The target is a PIN domain-containing protein from Bacteroidota, with this sequence: MRFVFDANILMAILIGGRAFHKVILASLDVLTPDFALTELDKYSELIVEKSKLDWPAHRQYAHFIFSKLTVTPRYLVESENVEKAARLIADIDPKDISYLALAIQTDAILITRDKPIVEAARRRGFRRILLYDEFLRLYS

The starting design is a 63-residue minibinder with three helices: MTFEEKEKELNEVMQEYLTFLFVYPKKYRKKYNGITDEEFERRAKAFYSLMEELSKELEEMRK

The two are predicted to dock like this:
Amino acid sequence: MRFVFDANILMAILIGGRAFHKVILASLDVLTPDFALTELDKYSELIVEKSKLDWPAHRQYAHFIFSKLTVTPRYLVESENVEKAARLIADIDPKDISYLALAIQTDAILITRDKPIVEAARRRGFRRILLYDEFLRLYS
Amino acid sequence: MTFEEKEKELNEVMQEYLTFLFVYPKKYRKKYNGITDEEFERRAKAFYSLMEELSKELEEMRK
């Protein structure tokens, strides 16, 4: 079973510095699209500033998280799956299209904290999506 | 080099770039790691060039 994490979840993991997230990333097959890389790049200084860990521990924590994460380049997601994702959620938040498209492409479950996205996708027949709190109750 | 081997290489480069961002944050770059902002930018450009090159090669191989 594979999971797609969005950038918001990855940022929360890096800021929080919790040991159980290391276990989750080591135990599960976690993917993210390359769009998440641009978001993490944009906010890297804020993430470091807000980290709950001191610098040496945060550095080691980030290294571990990224070593367990699969980053998928957008050119490998077929245009049909991008279009399908857009039809499901573009009217809610077009920024999230890449995450949903990767989940469609890879038969993964999309994990997000965006309730409107989860509700809209489920209403429109896409069931491989969970809120982060739901994911934790089911898979941790 | 097969498609799968190049795909793995690109994934590894992307993971390395993410690690690089968090090994050399601006706040700690000079104090703990001993690189300048200019050196950081040169390495960042090299990462982006390599990721772009590998992505184009993979896209062409799918055609």
């Amino acid at each position: 079973m594979r999971f797609v994490f969005d950038a918001n979840i990855l940022m929360a993991i890096l800021i929080g510095g919790r040991a159980f997230h290391k276990v989750i990333l080591a135990s599960l097959d976690v993917l993210t699209p390359d769009f998440a890389l641009t978001e993490l790049d944009k906010y890297s200084e804020l993430i470091v500033e807000k980290s709950k860990l001191d610098w040496p521990a945060h550095r080691q924590y980030a290294h571990f998280i990224f070593s367990k994460l699969t980053v998928t380049p957008r050119y490998l997601v077929e245009s049909e799956n991008v279009e399908k994702a857009a039809r499901l959620i573009a009217d809610i938040d077009p920024k999230d299209i890449s995450y949903l498209a990767l989940a469609i492409q890879t038969d993964a479950i999309l994990i997000t904290r965006d309730k409107p996205i989860v509700e809209a996708a489920r209403r429109r027949g896409f069931r491989r999506i969970l809120l982060y709190d739901e994911f934790l109750r089911l898979y941790s | 080099m097969t498609f799968e081997e190049k795909e793995k290489e690109l994934n590894e480069v992307m993971q390395e770039y993410l690690t690089f961002l968090f090994v050399y944050p601006k706040k700690y770059r000079k104090k703990y790691n001993g690189i300048t902002d200019e050196e950081f930018e040169r390495r960042a450009k090299a990462f982006y060039s390599l990721m772009e090159e590998l992505s184009k090669e993979l896209e062409e191989m799918r055609k």

The site combines a hydrophobic stretch, including target Leu37, Leu40, Val48, Trp55, Phe66, Val71 and Pro73, with charged residues such as Asp34, Asp41, Glu45, Glu49 and Arg59. The binder lays its first helix along this surface. Its following loop and second helix meet target Trp55 and the glutamates, while its third helix reaches target Tyr75 and Leu76. All structures and outcomes here are computed predictions, not assay results. Each trial mutates the current lead, meaning the best design so far.

What effect does M14Y have on affinity for the target? None is discernible in the prediction. Binder Met14, in the first helix, rests against target Leu37, Val71 and Pro73. Tyrosine keeps these neighbours and also reaches target Asp34, but the extra contact brings no evident benefit, so the starting design remains the current lead.

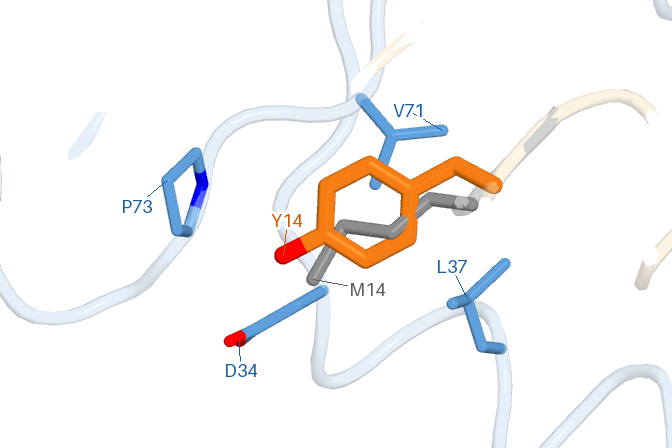
M14Y is shown with the old side chain in gray, the new one in orange, and target Asp34, Leu37, Val71 and Pro73 in blue. Only one of the repeated predictions is pictured each time, with dashes for its possible hydrogen bonds; the discussion ignores those that don't recur across predictions.

Does L18I affect how the binder binds? It seems to: predicted binding weakens. Leu18, in the binder's first helix, nestles among target Leu37, Leu40 and Phe66, whereas the variant cannot be placed reliably. Isoleucine is similarly hydrophobic but branches nearer the backbone, so shape probably matters here. Leucine stays.

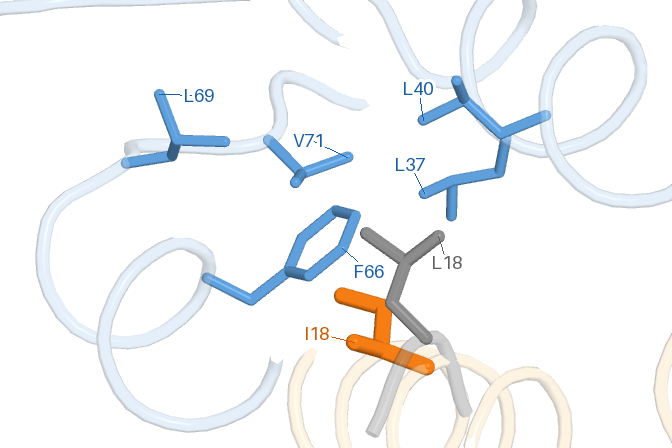
L18I is shown with target Leu37, Leu40, Phe66, Leu69 and Val71.

Would you agree or disagree that E59Q makes a better binder than the current lead? Disagree; the two are predicted to be about equal. On the binder's third helix, glutamate and glutamine both lie against target Tyr75, suggesting that this contact does not need the charge. The mutation is left out.

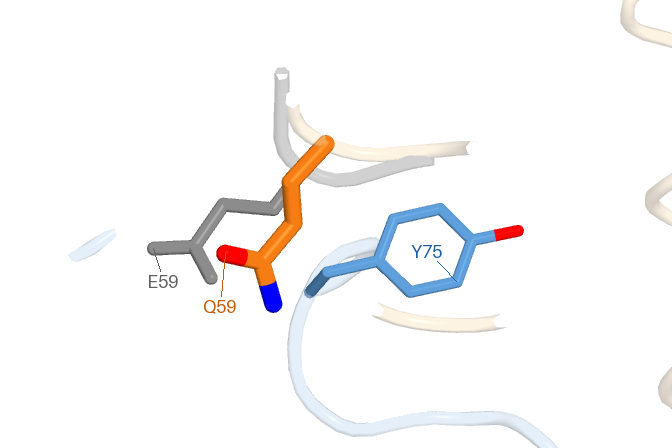
E59Q is shown beside target Tyr75.

How does binding shift, if at all, with T19I? It is predicted to shift upward. Thr19, in the binder's first helix, touches target His63, and isoleucine reaches target Phe66 as well. A larger, wholly nonpolar side chain plausibly suits these aromatic neighbours better. T19I enters the current lead.

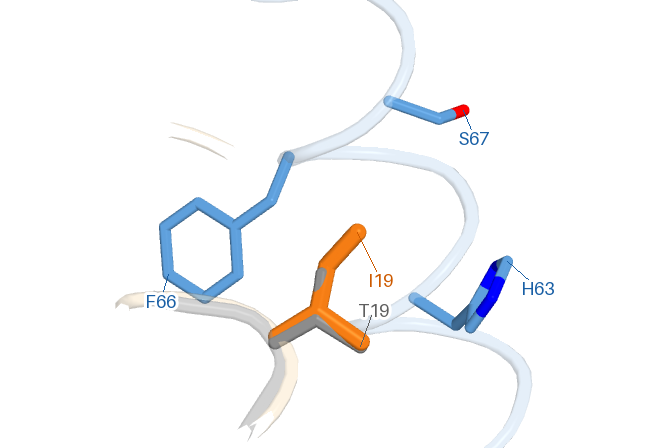
T19I is shown with target His63, Phe66 and Ser67.

What does L21Y do to affinity? Predicted affinity falls sharply. Leu21, late in the binder's first helix, sits against target Asp41, and with tyrosine no dependable bound arrangement emerges. The ring may be too bulky for the space, though there are no new contacts to confirm this. The mutation is dropped.

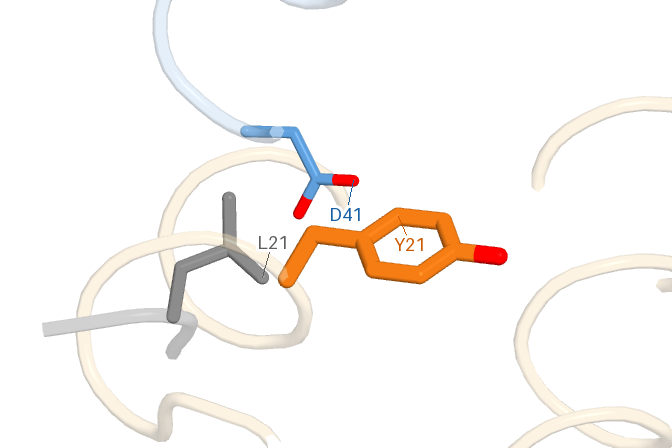
L21Y is shown beside target Asp41.

Does Y28V make a difference to binding? Apparently so: modelled binding weakens. Tyr28, in the loop after the binder's first helix, covers target Val48 and Trp55. The variant's position on the target is uncertain, but valine is probably too short to replace a broad ring spanning these hydrophobic residues. Tyrosine is retained.

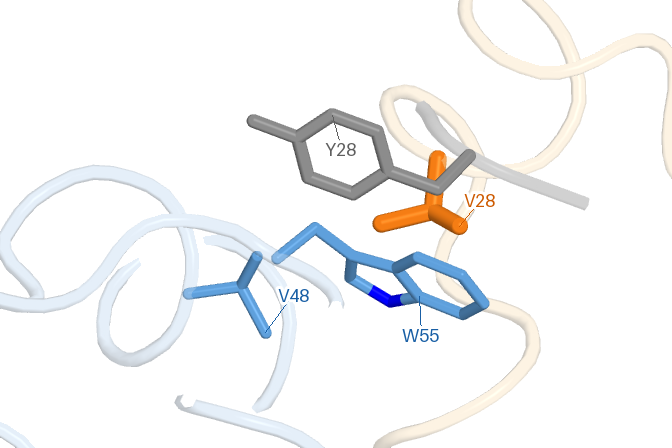
Y28V is shown with target Val48 and Trp55.

Is the N33K variant a better binder than the current lead? No, it is predicted to bind worse. Asn33, in the binder's second helix, only grazes target Trp55 and Arg59. Lysine puts a positive charge near that arginine, making repulsion a likely cause. Binder Phe22 also loses contact with target His58, and the mutation is set aside.

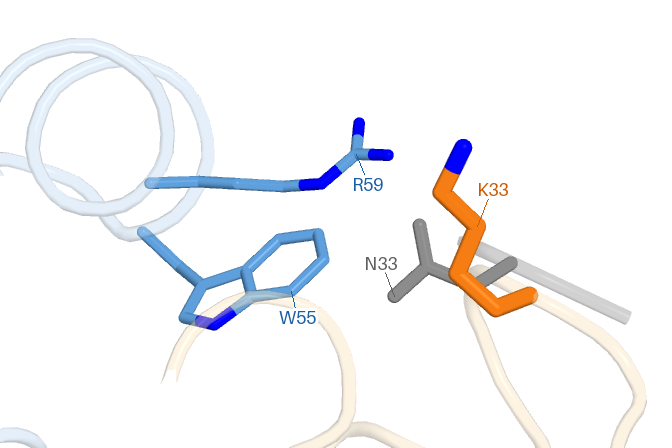
N33K is shown with target Trp55 and Arg59.

Which way, if either, does binding move with N11E? Computed binding moves upward. Asn11, in the binder's first helix, hydrogen-bonds to the backbone of target Val71, while glutamate instead leans on target Pro73. Elsewhere, binder Glu7 meets target Leu76, binder Leu10 meets target Tyr75, and binder Gln15 gains a hydrogen bond to the backbone of target Phe66. These gains may outweigh the lost bond. N11E joins T19I in the current lead.

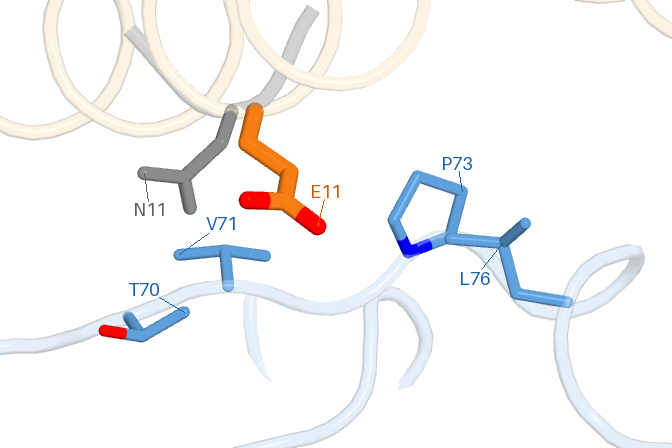
N11E is shown with target Thr70, Val71, Pro73 and Leu76.

How does M14Y affect affinity with T19I+N11E in place? Predicted affinity drops steeply. Binder Met14 now contacts target Asp34 along with Leu37, Val71 and Pro73, and the tyrosine variant yields no trustworthy complex. Since the same mutation is neutral in the starting design, the intervening changes may have altered how the ring is accommodated. Methionine stays.

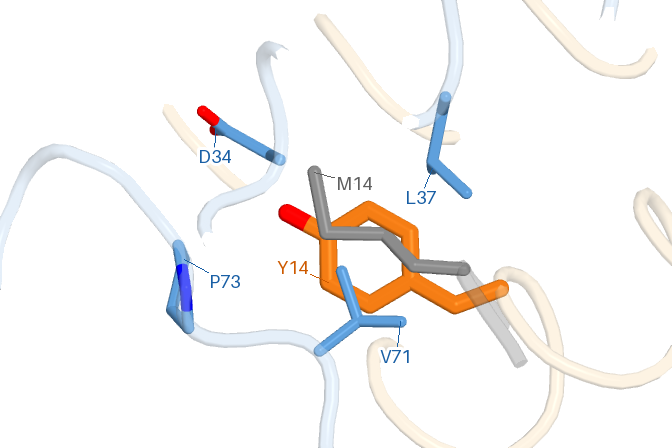
M14Y is shown with target Asp34, Leu37, Val71 and Pro73.

Does N33D change how the binder holds the target? It seems to: predicted binding improves. Where binder Asn33 makes only glancing contact, aspartate forms a salt bridge with target Arg59, although binder Phe22 loses touch with target Val48 and His58. Together with the setback from lysine, this suggests that charge complementarity matters at this position. N33D is carried forward.

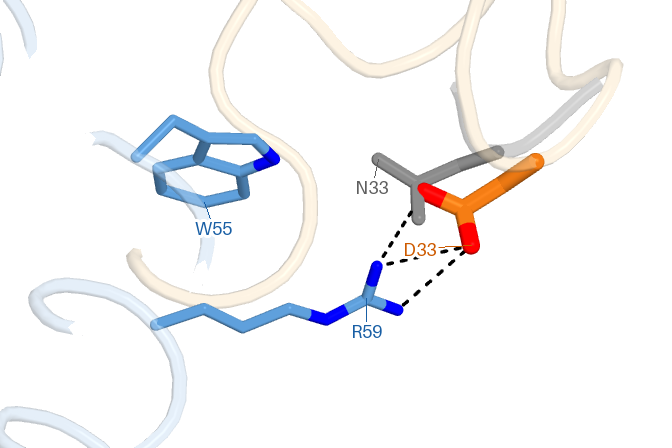
N33D is shown with target Trp55 and Arg59.

Would you agree or disagree that L21Q+Y32F binds better than the current lead? Disagree; it is predicted to bind far worse. Binder residue 21 still touches target Asp41, and binder residue 32, in the second helix, still lies against target Trp55. The backbone of binder Val23 gains a hydrogen bond to target Arg59, but binder Arg29 loses its salt bridge with target Glu45. That loss may contribute, yet the contacts do not clearly explain so large a drop, and neither mutation can be blamed alone. Both are discarded.

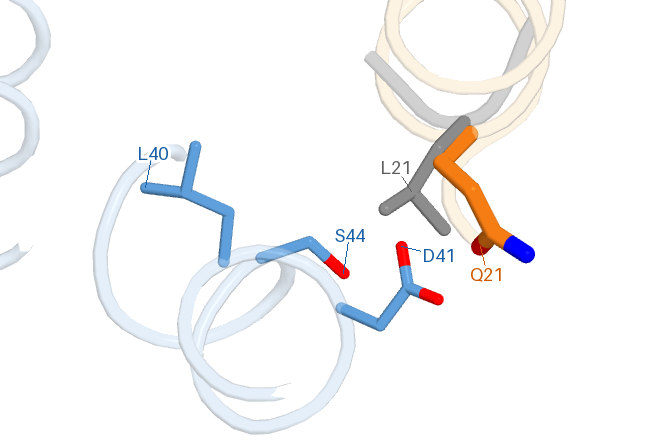
L21Q is shown with target Leu40, Asp41 and Ser44.

How does binding shift, if at all, with Y17H? The predicted shift is downward. Tyr17, in the binder's first helix, lies against target Leu37 and Asp41 and hydrogen-bonds to the latter. Histidine merely brushes target Leu37, probably because it lacks the reach. Binder Phe22 trades target Ala62 for Leu40, binder Phe3 leaves target Leu76, and the salt bridge from binder Arg29 to target Glu45 disappears. Tyrosine is kept.

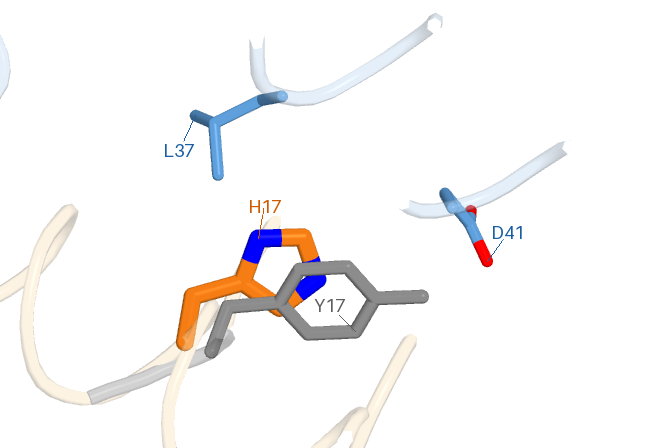
Y17H is shown with target Leu37 and Asp41.

What is the effect of L58Q on affinity? Computed affinity decreases greatly. Leu58, on the binder's third helix, rests against target Tyr75, and the glutamine variant has no reliable placement. A polar amide may be a poor partner for that ring, or may unsettle the helix's own packing. The current lead is unchanged.

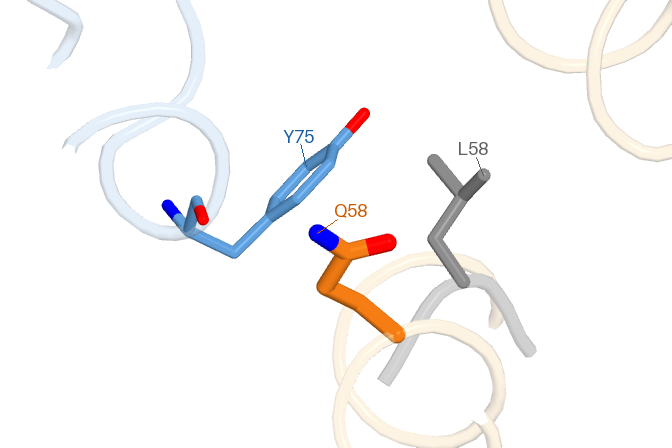
L58Q is shown beside target Tyr75, with the variant overlaid on the earlier design's pose.

Does M14Y affect binding when the current lead carries T19I+N11E+N33D? It seems to: modelled binding improves. Tyrosine preserves methionine's contacts with target Asp34, Leu37, Val71 and Pro73, and now hydrogen-bonds to that aspartate. Binder Glu7 gains contact with target Pro73 and binder Glu59 with target Tyr75, while binder Phe3 loses target Leu76.

The hydrogen bond, absent when this mutation is made in the starting design, may explain the benefit. Still, only N33D separates this background from the one where tyrosine fares far worse, and the contacts do not show why that reverses the result. M14Y is adopted.

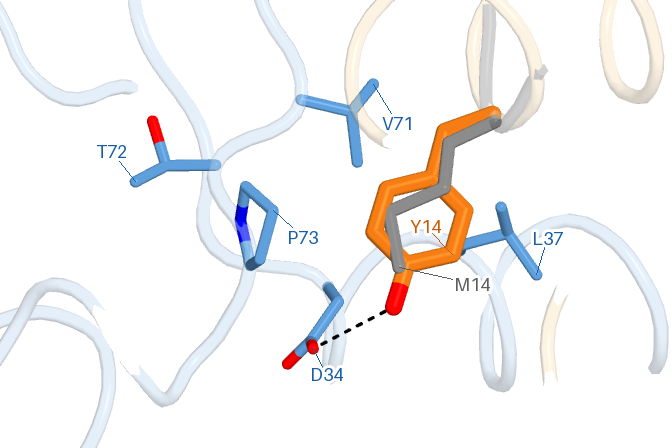
M14Y is shown with target Asp34, Leu37, Val71, Thr72 and Pro73.

Is V23A+Y48R a better binder than the current lead? Yes, it is predicted to bind better. At the end of the binder's first helix, alanine keeps valine's contact with target Arg59 and adds a hydrogen bond to it through the binder's backbone. On the third helix, binder Tyr48 hydrogen-bonds to target Asp41, whereas arginine finds no lasting partner on the target. Binder Phe3 regains target Leu76 and binder Leu58 reaches target Pro73, while binder Ser55 leaves target Tyr75. The binder may be settling into a better fit, but neither mutation is tested alone, so the credit belongs to the pair. Both are carried forward.

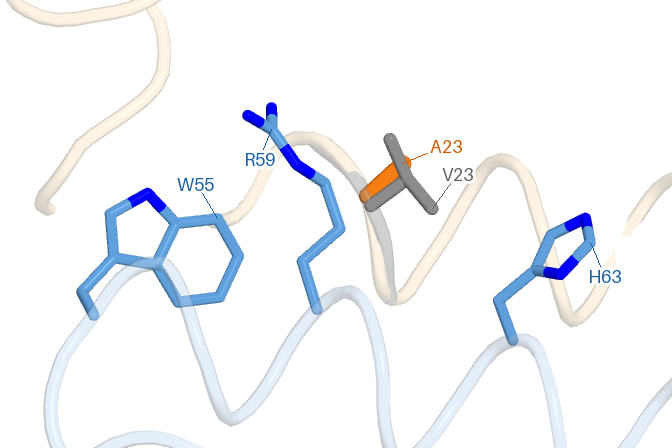
V23A is shown with target Trp55, Arg59 and His63.

Which way, if either, does binding move with E7S? Predicted binding stays about level. Glu7, early in the binder's first helix, lies against target Pro73 and Leu76, which the shorter serine hardly reaches. These contacts therefore appear to contribute little. Glutamate remains.

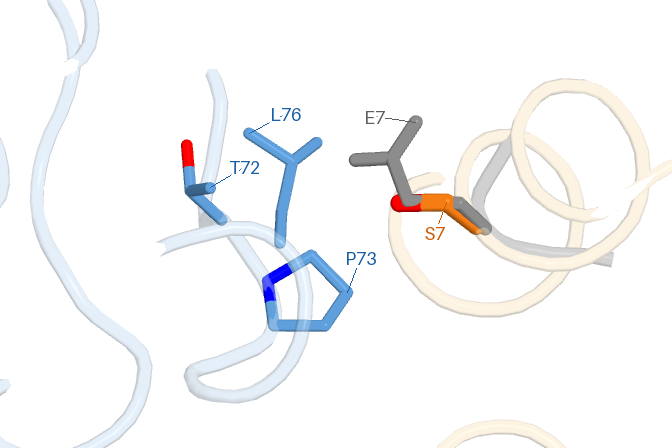
E7S is shown with target Thr72, Pro73 and Leu76.

What effect does E7F+A23S have on affinity? No clear effect is predicted. Binder Phe7 touches target Pro73 and Leu76, as glutamate does. Binder Ser23 keeps the backbone hydrogen bond to target Arg59 and exchanges alanine's packing there for a hydrogen bond to target His63. Binder Ser55 gains packing and a backbone hydrogen bond with target Tyr75, but binder Phe3 loses target Leu76 and binder Gln15 loses its hold on target Ser67. Gains and losses may cancel, and neither mutation is kept.

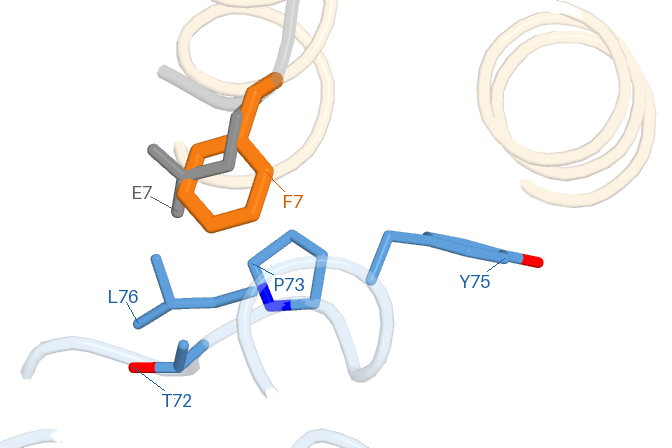
E7F is shown with target Thr72, Pro73, Tyr75 and Leu76.

The best design overall carries N11E+M14Y+T19I+V23A+N33D+Y48R. It is predicted to bind far better than the starting design, and its interface is modelled with confidence. Its sequence is: MTFEEKEKELEEVYQEYLIFLFAYPKKYRKKYDGITDEEFERRAKAFRSLMEELSKELEEMRK

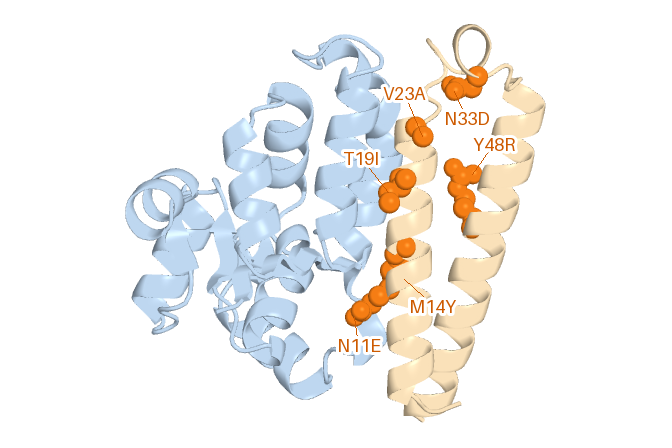
The whole final complex is shown with the target in pale blue, the binder in pale orange, and the side chains that differ from the start as orange spheres.

Against this target, the predictions favor a first helix with carefully shaped hydrophobic side chains: leucine at binder positions 18 and 21, and isoleucine at 19. Binder Phe22, never mutated, lies among target Leu14, Ile47, Val48 and Phe66. Beyond that helix, they favor binder Tyr28 across target Val48 and Trp55, and binder Leu58 against target Tyr75.

Around this core, the favored design matches polar groups to specific partners. Binder Tyr17 hydrogen-bonds to target Asp41, and binder Tyr14 to target Asp34, although Tyr14 helps only in the background that includes N33D. Binder position 33 favors a negative charge facing target Arg59, and position 11 favors glutamate over asparagine. Binder Ala23 and Arg48 are supported only as a pair. Binder Gln15 bonds to the target's backbone, and binder Lys27 and Arg29 pair with target Glu49 and Glu45, though no trial tests these directly.

Binder positions 7 and 59 tolerate the replacements tried. The predictions argue against branching near the backbone at binder position 18, a bulky ring at 21, shorter side chains at 17 or 28, a positive charge at 33, a polar amide at 58, and the combination L21Q+Y32F.